# Mutating a minibinder against a Bacteroidota SPOR domain-containing protein

The target is a SPOR domain-containing protein from Bacteroidota.

Target sequence: MAKIAVKTYKEAVEATPDVKNCFQAGLSGLGTNSTKVNAVNTRLFNGSVNIDLCTATKYANENRWDYSFGYNDKAYFIEVHPANTSEVDVVIKKLQWLKNWLSSQAPELNKIKAQTPYYWIQSGKGAILPGSNQARKVAQAGIKPMPSLRLS

Starting binder sequence: SMTLEEQLAKAQAQLANLLEPIDAYKEDIPKLKDLLKKYEAQGNPEGNPLWRASLKMRKQYKADRKLDKINAKEKKAEIKRLKAAIKAAQ

Co-folded model of the target and the binder:
């Protein structure tokens, strides 16, 4: 069977009809939230997409995910969302939407996702503390909020 | 290309986003300290997974707060330089 060539992050975005016109340089697709993502080598950022904004018309009533960015030609997917009461269920629904969207509508982005591609970056105050009911839900869902993301 | 005024507005918004997690750490680090005290009072804290999770989380938050403060200081300096450049161009 012939080996399928792996696309760059930009090529994978451009191959995805729902977001092909939404590619932005560096972390610009995150807008003011770009400062919540940092890296040892910032030259490895491959671009970004505001998924929520770009898909809002087609998926208006769905639990759309916020952002994607490329780093070292791997795709990452981040949600900037409050980590207070009842927000865990919202982020879980958004992650379910994202996984379904990747498999059905964005296969080229799905192919290049990092080994740990999904991150919840908390906004505002109110950490989910050990021993709380929310901490149990987060552990079962496999996604924990963090104040910012640092890539090596 | 962005104007100096647009660069300033972007830098100011970026500074606000750097300060947001610093404020969150200010509230949450003391809460984690209180949890550590609670679990230590129960005895055998090193055998308690909730104590270990609270310790790890507090250590990480303190480290991240320190780095975020450094980044905020650098962003404030950038804003100062942009304001000076705008004034010089008037």
């Amino acid at each position: 069977m012939a080996k399928i060539a792996v696309k760059t992050y930009k090529e994978a975005v451009e191959a995805t009809p729902d977001v092909k016109n939404c590619f932005q340089a560096g972390l610009s697709g995150l807008g003011t939230n770009s400062t919540k993502v940092n890296a040892v080598n910032t030259r490895l950022f491959n671009g970004s997409v505001n998924i929520d904004l770009c898909t809002a018309t087609k998926y208006a009533n769905e639990n759309r995910w916020d952002y994607s960015f490329g780093y070292n030609d791997k795709a990452y997917f981040i949600e900037v969302h409050p980590a207070n009461t009842s927000e865990v269920d919202v982020v879980i629904k958004k992650l379910q939407w994202l996984k379904n969207w990747l498999s059905s509508q964005a296969p080229e982005l799905n192919k290049i996702k990092a080994q740990t591609p999904y991150y919840w970056i908390q906004s505002g105050k109110g950490a989910i503390l050990p021993g709380s009911n929310q901490a149990r839900k987060v552990a079962q869902a496999g996604i924990k909020p963090m104040p910012s993301l640092r890539l090596s | 290309s962005m104007t100096l005024e647009e660069q300033l507005a972007k830098a100011q918004a970026q500074l606000a986003n750097l300060l947001e997690p610093i404020d969150a750490y200010k509230e949450d680090i003391p809460k984690l300290k209180d949890l550590l005290k609670k679990y230590e009072a129960q005895g055998n804290p090193e055998g308690n997974p909730l104590w270990r999770a609270s310790l790890k989380m507090r250590k990480q938050y303190k480290a991240d707060r320190k780095l975020d403060k450094i980044n905020a200081k650098e962003k404030k300096a950038e804003i100062k330089r942009l304001k000076a450049a705008i004034k010089a161009a008037q």

Every structure and outcome described here is a computed prediction, and none rests on a binding measurement.

## E20N

Q: The template, meaning the best design so far, is at first the starting binder. What happens when E20, in its first helix, becomes asparagine?

A: E20N scores below the template and is not kept. The glutamate forms a salt bridge with target K36, rests against target S123 and G124, and hydrogen bonds to the G124 backbone. The variant cannot be placed on the target reliably, so the contacts of N20 are unknown. Asparagine is shorter and uncharged, and losing the negative partner for the lysine is a plausible cause.

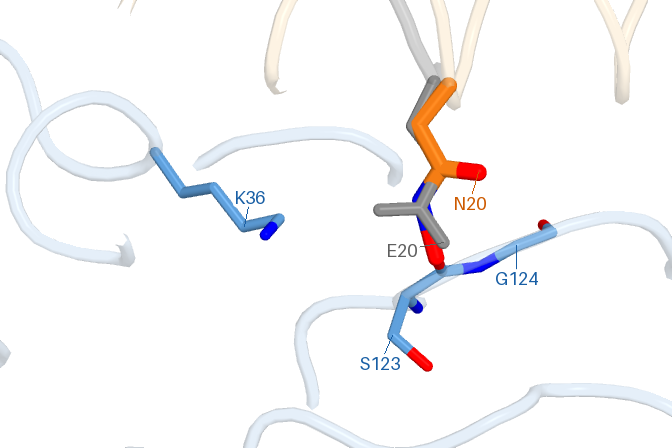
E20N is shown near target K36, S123 and G124, with the old side chain in gray, the new one in orange and target residues in blue. Only one of the repeated predictions is pictured each time, with dashes for its possible hydrogen bonds; the text goes by what most predictions agree on, which may be fewer bonds.

## A24G

Q: How does the binder respond to glycine in place of A24, one turn further along the first helix?

A: A24G is predicted to be damaging, and alanine stays. Its methyl group lies against K125 in a target loop, whereas the variant has no dependable binding arrangement to inspect. Glycine removes that methyl group and generally makes a helix less stable. Either effect could account for the decline.

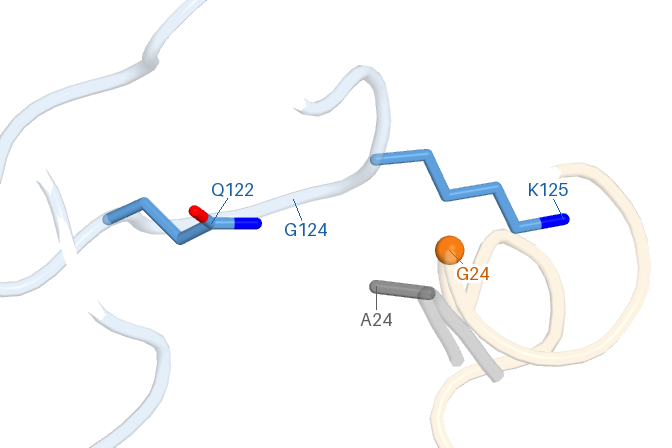
A24G is shown with the variant laid onto the earlier design's pose, beside target Q122, G124 and K125.

## P21D

Q: Binder P21 sits in the first helix, against target P147. What does aspartate do there?

A: P21D is predicted to be tolerated, scoring about level with the template. The contact between the two prolines gives way to a salt bridge from D21 to target K36. Meanwhile, binder E20 loses its own bridge to K36, its contact with S123 and its hydrogen bond to the G124 backbone.

Elsewhere, binder Q14 gains a contact with target T32 and a hydrogen bond to S34, and binder Y61 bonds to target Q122. The lysine has exchanged one acidic partner for another, and the gains and losses seem to cancel. The template keeps its proline.

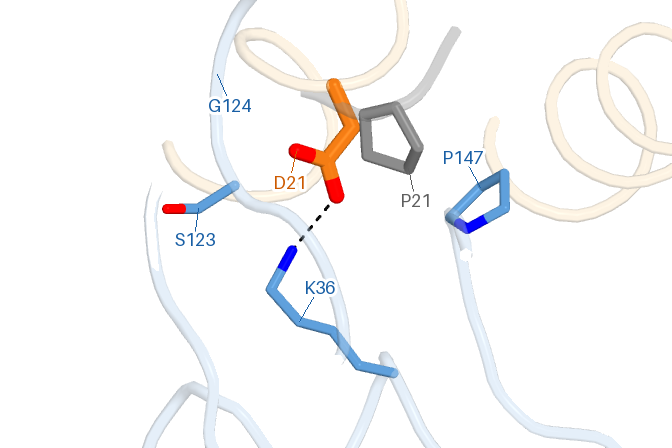
P21D is shown with target K36, S123, G124 and P147.

## P21Q

Q: And what of a neutral glutamine at the same position?

A: By the score, P21Q is roughly equal to the template, which remains unchanged. The modelled placement of this variant is uncertain, so we cannot tell whether glutamine replaces the proline's contact with target P147. The contacts offer no explanation for the tie.

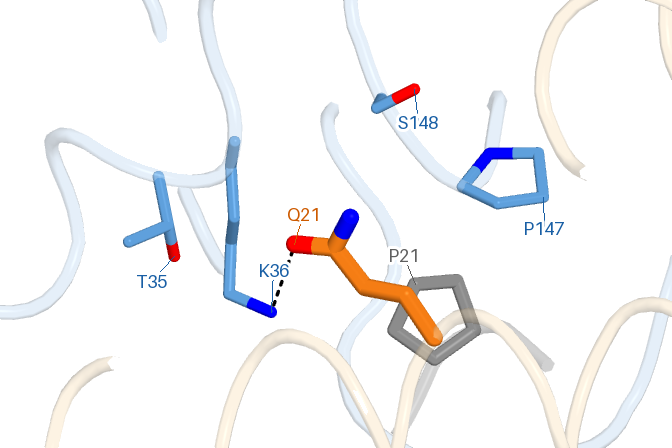
P21Q is shown with target T35, K36, P147 and S148.

## Q14E

Q: Binder Q14, earlier in the first helix, touches target T35. What follows from giving it a negative charge?

A: Q14E scores about the same as the template and is not adopted. E14 has no consistent contact with the target, and the binder shifts position. Binder N17 loses its hydrogen bonds to target T32, and binder L18 leaves T35. In exchange, binder E20 meets target P82 and hydrogen bonds to S123, while binder A24 meets target N84. Similar scores can therefore conceal different interfaces.

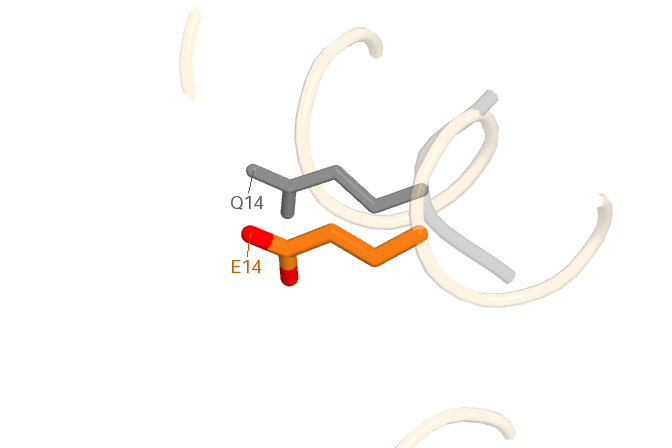
Q14E is shown with the old binder laid onto the new pose, where no target residue is close enough to be drawn.

## D28Q

Q: Binder D28, in the first helix, faces the target loop around A127. How does glutamine compare?

A: D28Q scores far above the template. The aspartate touches target A127 and hydrogen bonds to its backbone. Glutamine still touches A127, but its hydrogen bonds go to target Q122 and the G126 backbone. It is longer, carries no charge, and can donate hydrogen bonds as well as accept them, which probably suits the polar groups along this loop.

The neighbors adjust too. Binder P21 gains contact with target S148, A24 meets target P147, and Y25 bonds to the S148 backbone. Binder E27 gives up its contact and salt bridge with target K125. Part of the benefit may thus come from closer seating of the helix against P147 and S148. The D28Q variant becomes the template.

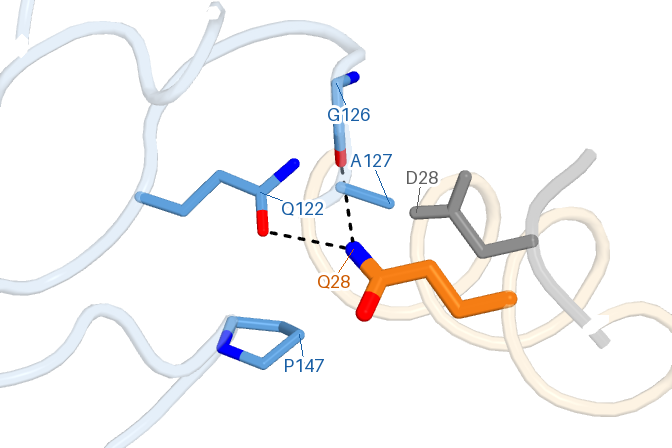
D28Q is shown with target Q122, G126, A127 and P147.

## P21S

Q: With Q28 in place, binder P21 lies against both P147 and S148 of the target. What is the effect of serine here?

A: P21S is far inferior by the score and is discarded. No trustworthy arrangement of the complex emerges. A small, polar serine may be unable to cover the surface that the proline ring covers. Aspartate and glutamine are tolerated in the starting binder, however, so any special need for proline may depend on the contacts that come with Q28.

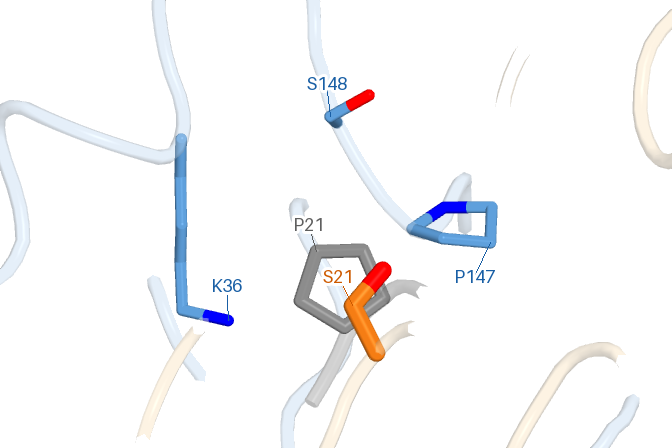
P21S is shown with target K36, P147 and S148.

## P21G

Q: How does glycine fare at binder position 21?

A: The prediction for P21G is severely damaging, so proline stays. Again the binder's placement is too uncertain to read. Glycine has no side chain to lay against target P147 and S148, and it makes a constrained stretch of backbone flexible. The results at this position fit a need for some bulk, but the larger and smaller replacements are tested on different templates, so size and context cannot be separated.

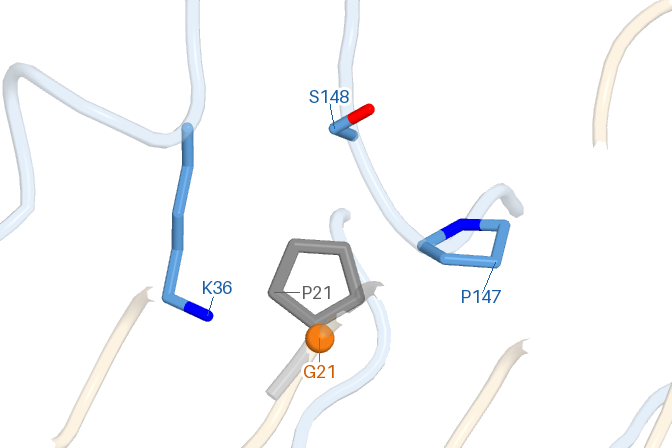
P21G is shown with target K36, P147 and S148.

## L50Q

Q: In the binder's second helix, L50 rests against target G131. What happens if it becomes glutamine?

A: L50Q scores below the template, and leucine is retained. Glutamine keeps the contact with G131 and adds a hydrogen bond to its backbone. Why might that fail to help? A polar group must shed water to enter an interface, and the new bond may not repay that cost. Leucine may also support the binder's own fold better.

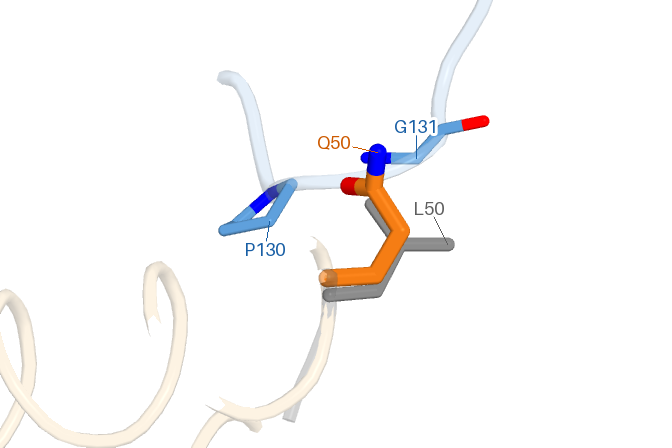
L50Q is shown with target P130 and G131.

## L67H

Q: Further along the second helix, binder L67 lies against R150 on a target strand. What does histidine do in its place?

A: L67H is superior by the score and joins D28Q in the template. Histidine touches R150 just as leucine does, so the contacts alone do not explain the gain. One possibility is that a flat, polar and mostly uncharged ring is a better neighbor for arginine's guanidinium group than a branched hydrocarbon is.

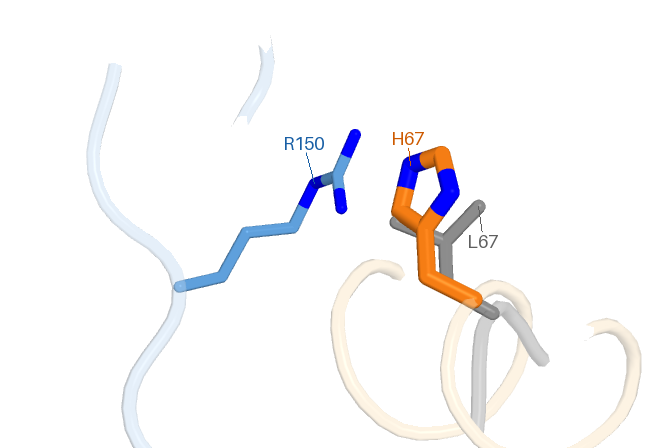
L67H is shown beside target R150.

## E20D

Q: What comes of shortening binder E20 to aspartate while keeping its charge?

A: E20D is predicted to be advantageous. In the current template, the glutamate's contact is its salt bridge with target K36. Aspartate preserves that bridge, touches target S123 and hydrogen bonds to the G124 backbone, recovering contacts seen in the starting binder. Binder Q14 also gains a hydrogen bond to target S34.

The shorter acid seems to fit between the lysine and the loop. Asparagine is similar in size yet scores lower in the starting binder, which suggests that charge matters along with length. E20D is carried forward.

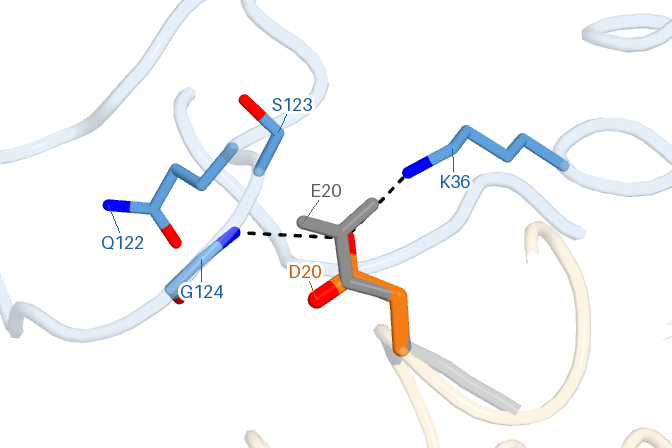
E20D is shown with target K36, Q122, S123 and G124.

## H67R

Q: What is the result of replacing binder H67 with arginine?

A: H67R falls far below the template in score, and histidine remains. The histidine lies against target R150, while the arginine variant finds no convincing position on the target. Repulsion between the positive side chains is a reasonable inference. It fits the better showing of both leucine and histidine, neither of which normally carries a full positive charge.

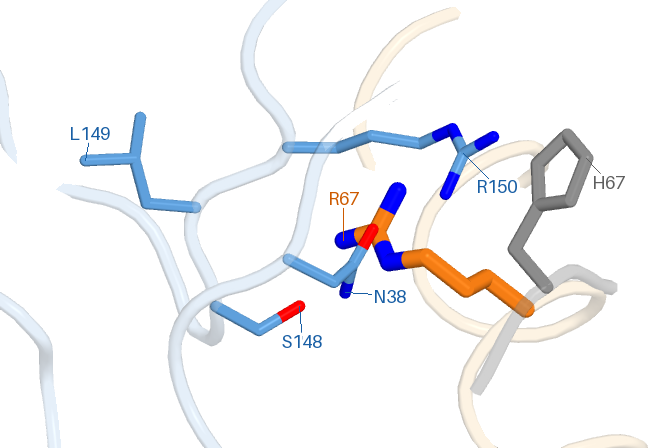
H67R is shown with the variant laid onto the earlier design's pose, near target N38, S148, L149 and R150.

## Q28M

Q: Methionine is about as long as glutamine but is nonpolar. How does it perform at binder position 28?

A: Q28M is predicted to be highly damaging and is set aside. Methionine keeps the contact with target A127 and reaches P147, but loses the hydrogen bond to the G126 backbone. Extra nonpolar contact apparently cannot replace that bond. Together with the aspartate of the starting binder, this suggests that the position needs both reach and a hydrogen bond donor.

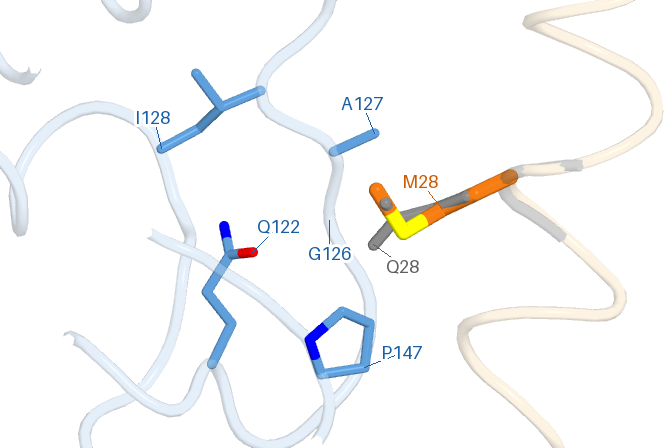
Q28M is shown with target Q122, G126, A127, I128 and P147.

## D68T

Q: Binder D68, in the second helix, hydrogen bonds to target N38 and S148. What does threonine make of this site?

A: By the score, D68T is greatly inferior, so aspartate is kept. Threonine only grazes S148 and makes neither hydrogen bond. At a distance, binder Q14 also loses its bond to target S34. A lone hydroxyl probably cannot span N38 and S148 as the carboxylate does, and this link may help to steady the whole binder.

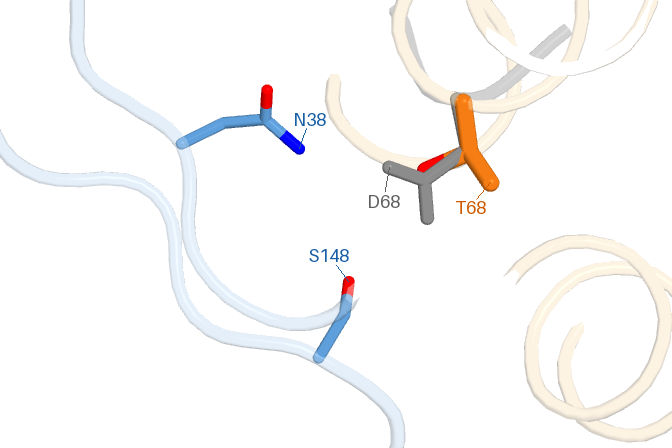
D68T is shown with target N38 and S148.

## Y25R

Q: What happens when Y25, in the binder's first helix, becomes arginine?

A: Y25R scores far below the template and is dropped. Tyrosine lies against target P147 and hydrogen bonds to both the backbone and the side chain of S148. With arginine, the arrangement of the complex is unresolved. Aromatic rings pair well with proline, and a flexible, charged side chain probably cannot reproduce this combination of a flat face and a well-placed hydroxyl.

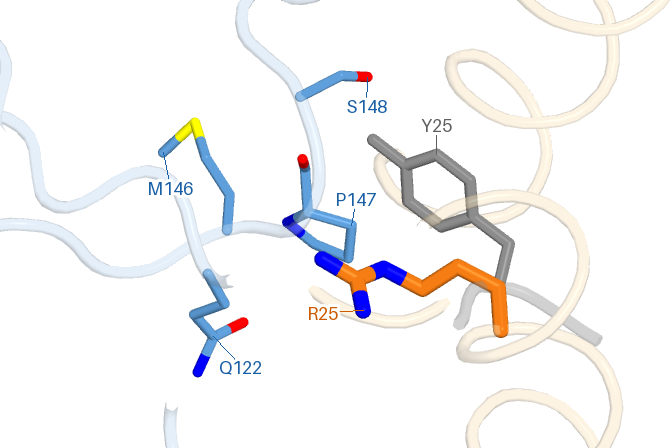
Y25R is shown with the variant laid onto the earlier design's pose, near target Q122, M146, P147 and S148.

## D64N

Q: Binder D64, in the second helix, makes only glancing contact with target S148 and R150. How does asparagine compare?

A: D64N scores above the template and is adopted. Asparagine forms a hydrogen bond to the S148 backbone, and binder Y61 gains one to the backbone of target P145. An acid near R150 might look attractive, but D64 makes no salt bridge with it. The amide can donate to a backbone carbonyl, which a charged aspartate cannot, and that may explain the gain.

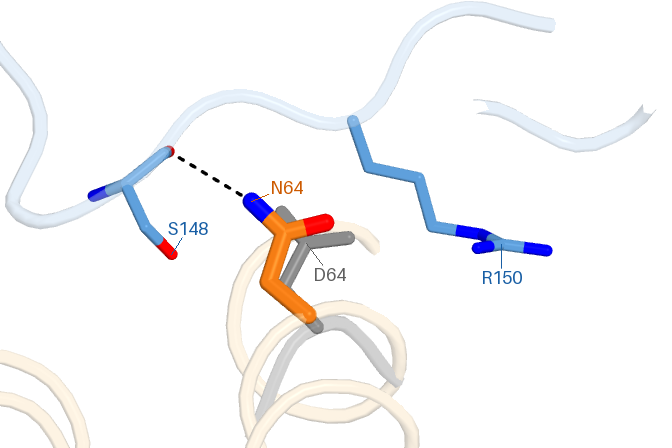
D64N is shown with target S148 and R150.

## The resulting design

The best design overall is E20D/D28Q/D64N/L67H. It scores far above the starting binder, and its interface is predicted with confidence.

Final binder sequence: SMTLEEQLAKAQAQLANLLDPIDAYKEQIPKLKDLLKKYEAQGNPEGNPLWRASLKMRKQYKANRKHDKINAKEKKAEIKRLKAAIKAAQ

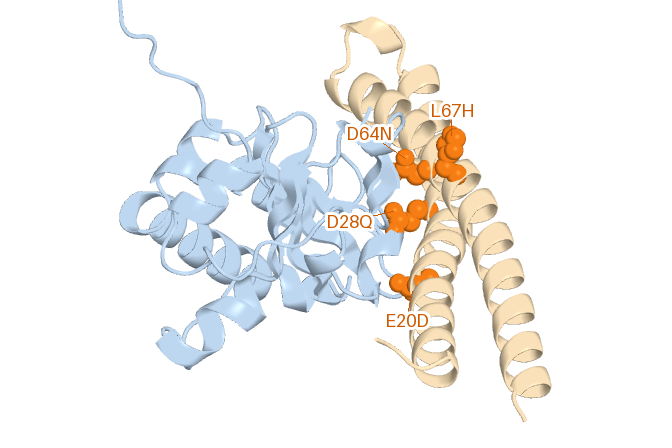
The whole final complex is shown with the target in pale blue, the binder in pale orange and the side chains that differ from the start as orange spheres.

## What the target wants from a binder

Along the binder's first helix, the predictions favor a short acid at position 20 for target K36, and a glutamine at 28 that can bond to the G126 backbone. Between them, P21, A24 and Y25 cover target P147, with the tyrosine also bonding to S148. Along the second helix, they favor an amide at 64 for the S148 backbone, histidine at 67 against R150, and aspartate at 68 to link N38 and S148.

Other contacts complete the modelled interface, though most are not tested by mutation. Binder A13, Q14, N17 and L18 meet the target helix from T32 to K36, and binder Y61 meets target P145 to P147. Binder K31, L32, L35, L50, A53 and M57 supply largely nonpolar surfaces to the target loop from L129 to G131, where leucine is preferred to glutamine at position 50.

The predictions argue against removing the charge at 20, using glycine at 24, or putting serine or glycine at 21 once Q28 is present. They also disfavor arginine at 25 or 67, methionine at 28 and threonine at 68. Where the target presents its loop backbone, they tend to favor side chains with the right reach and hydrogen bonding groups to meet it.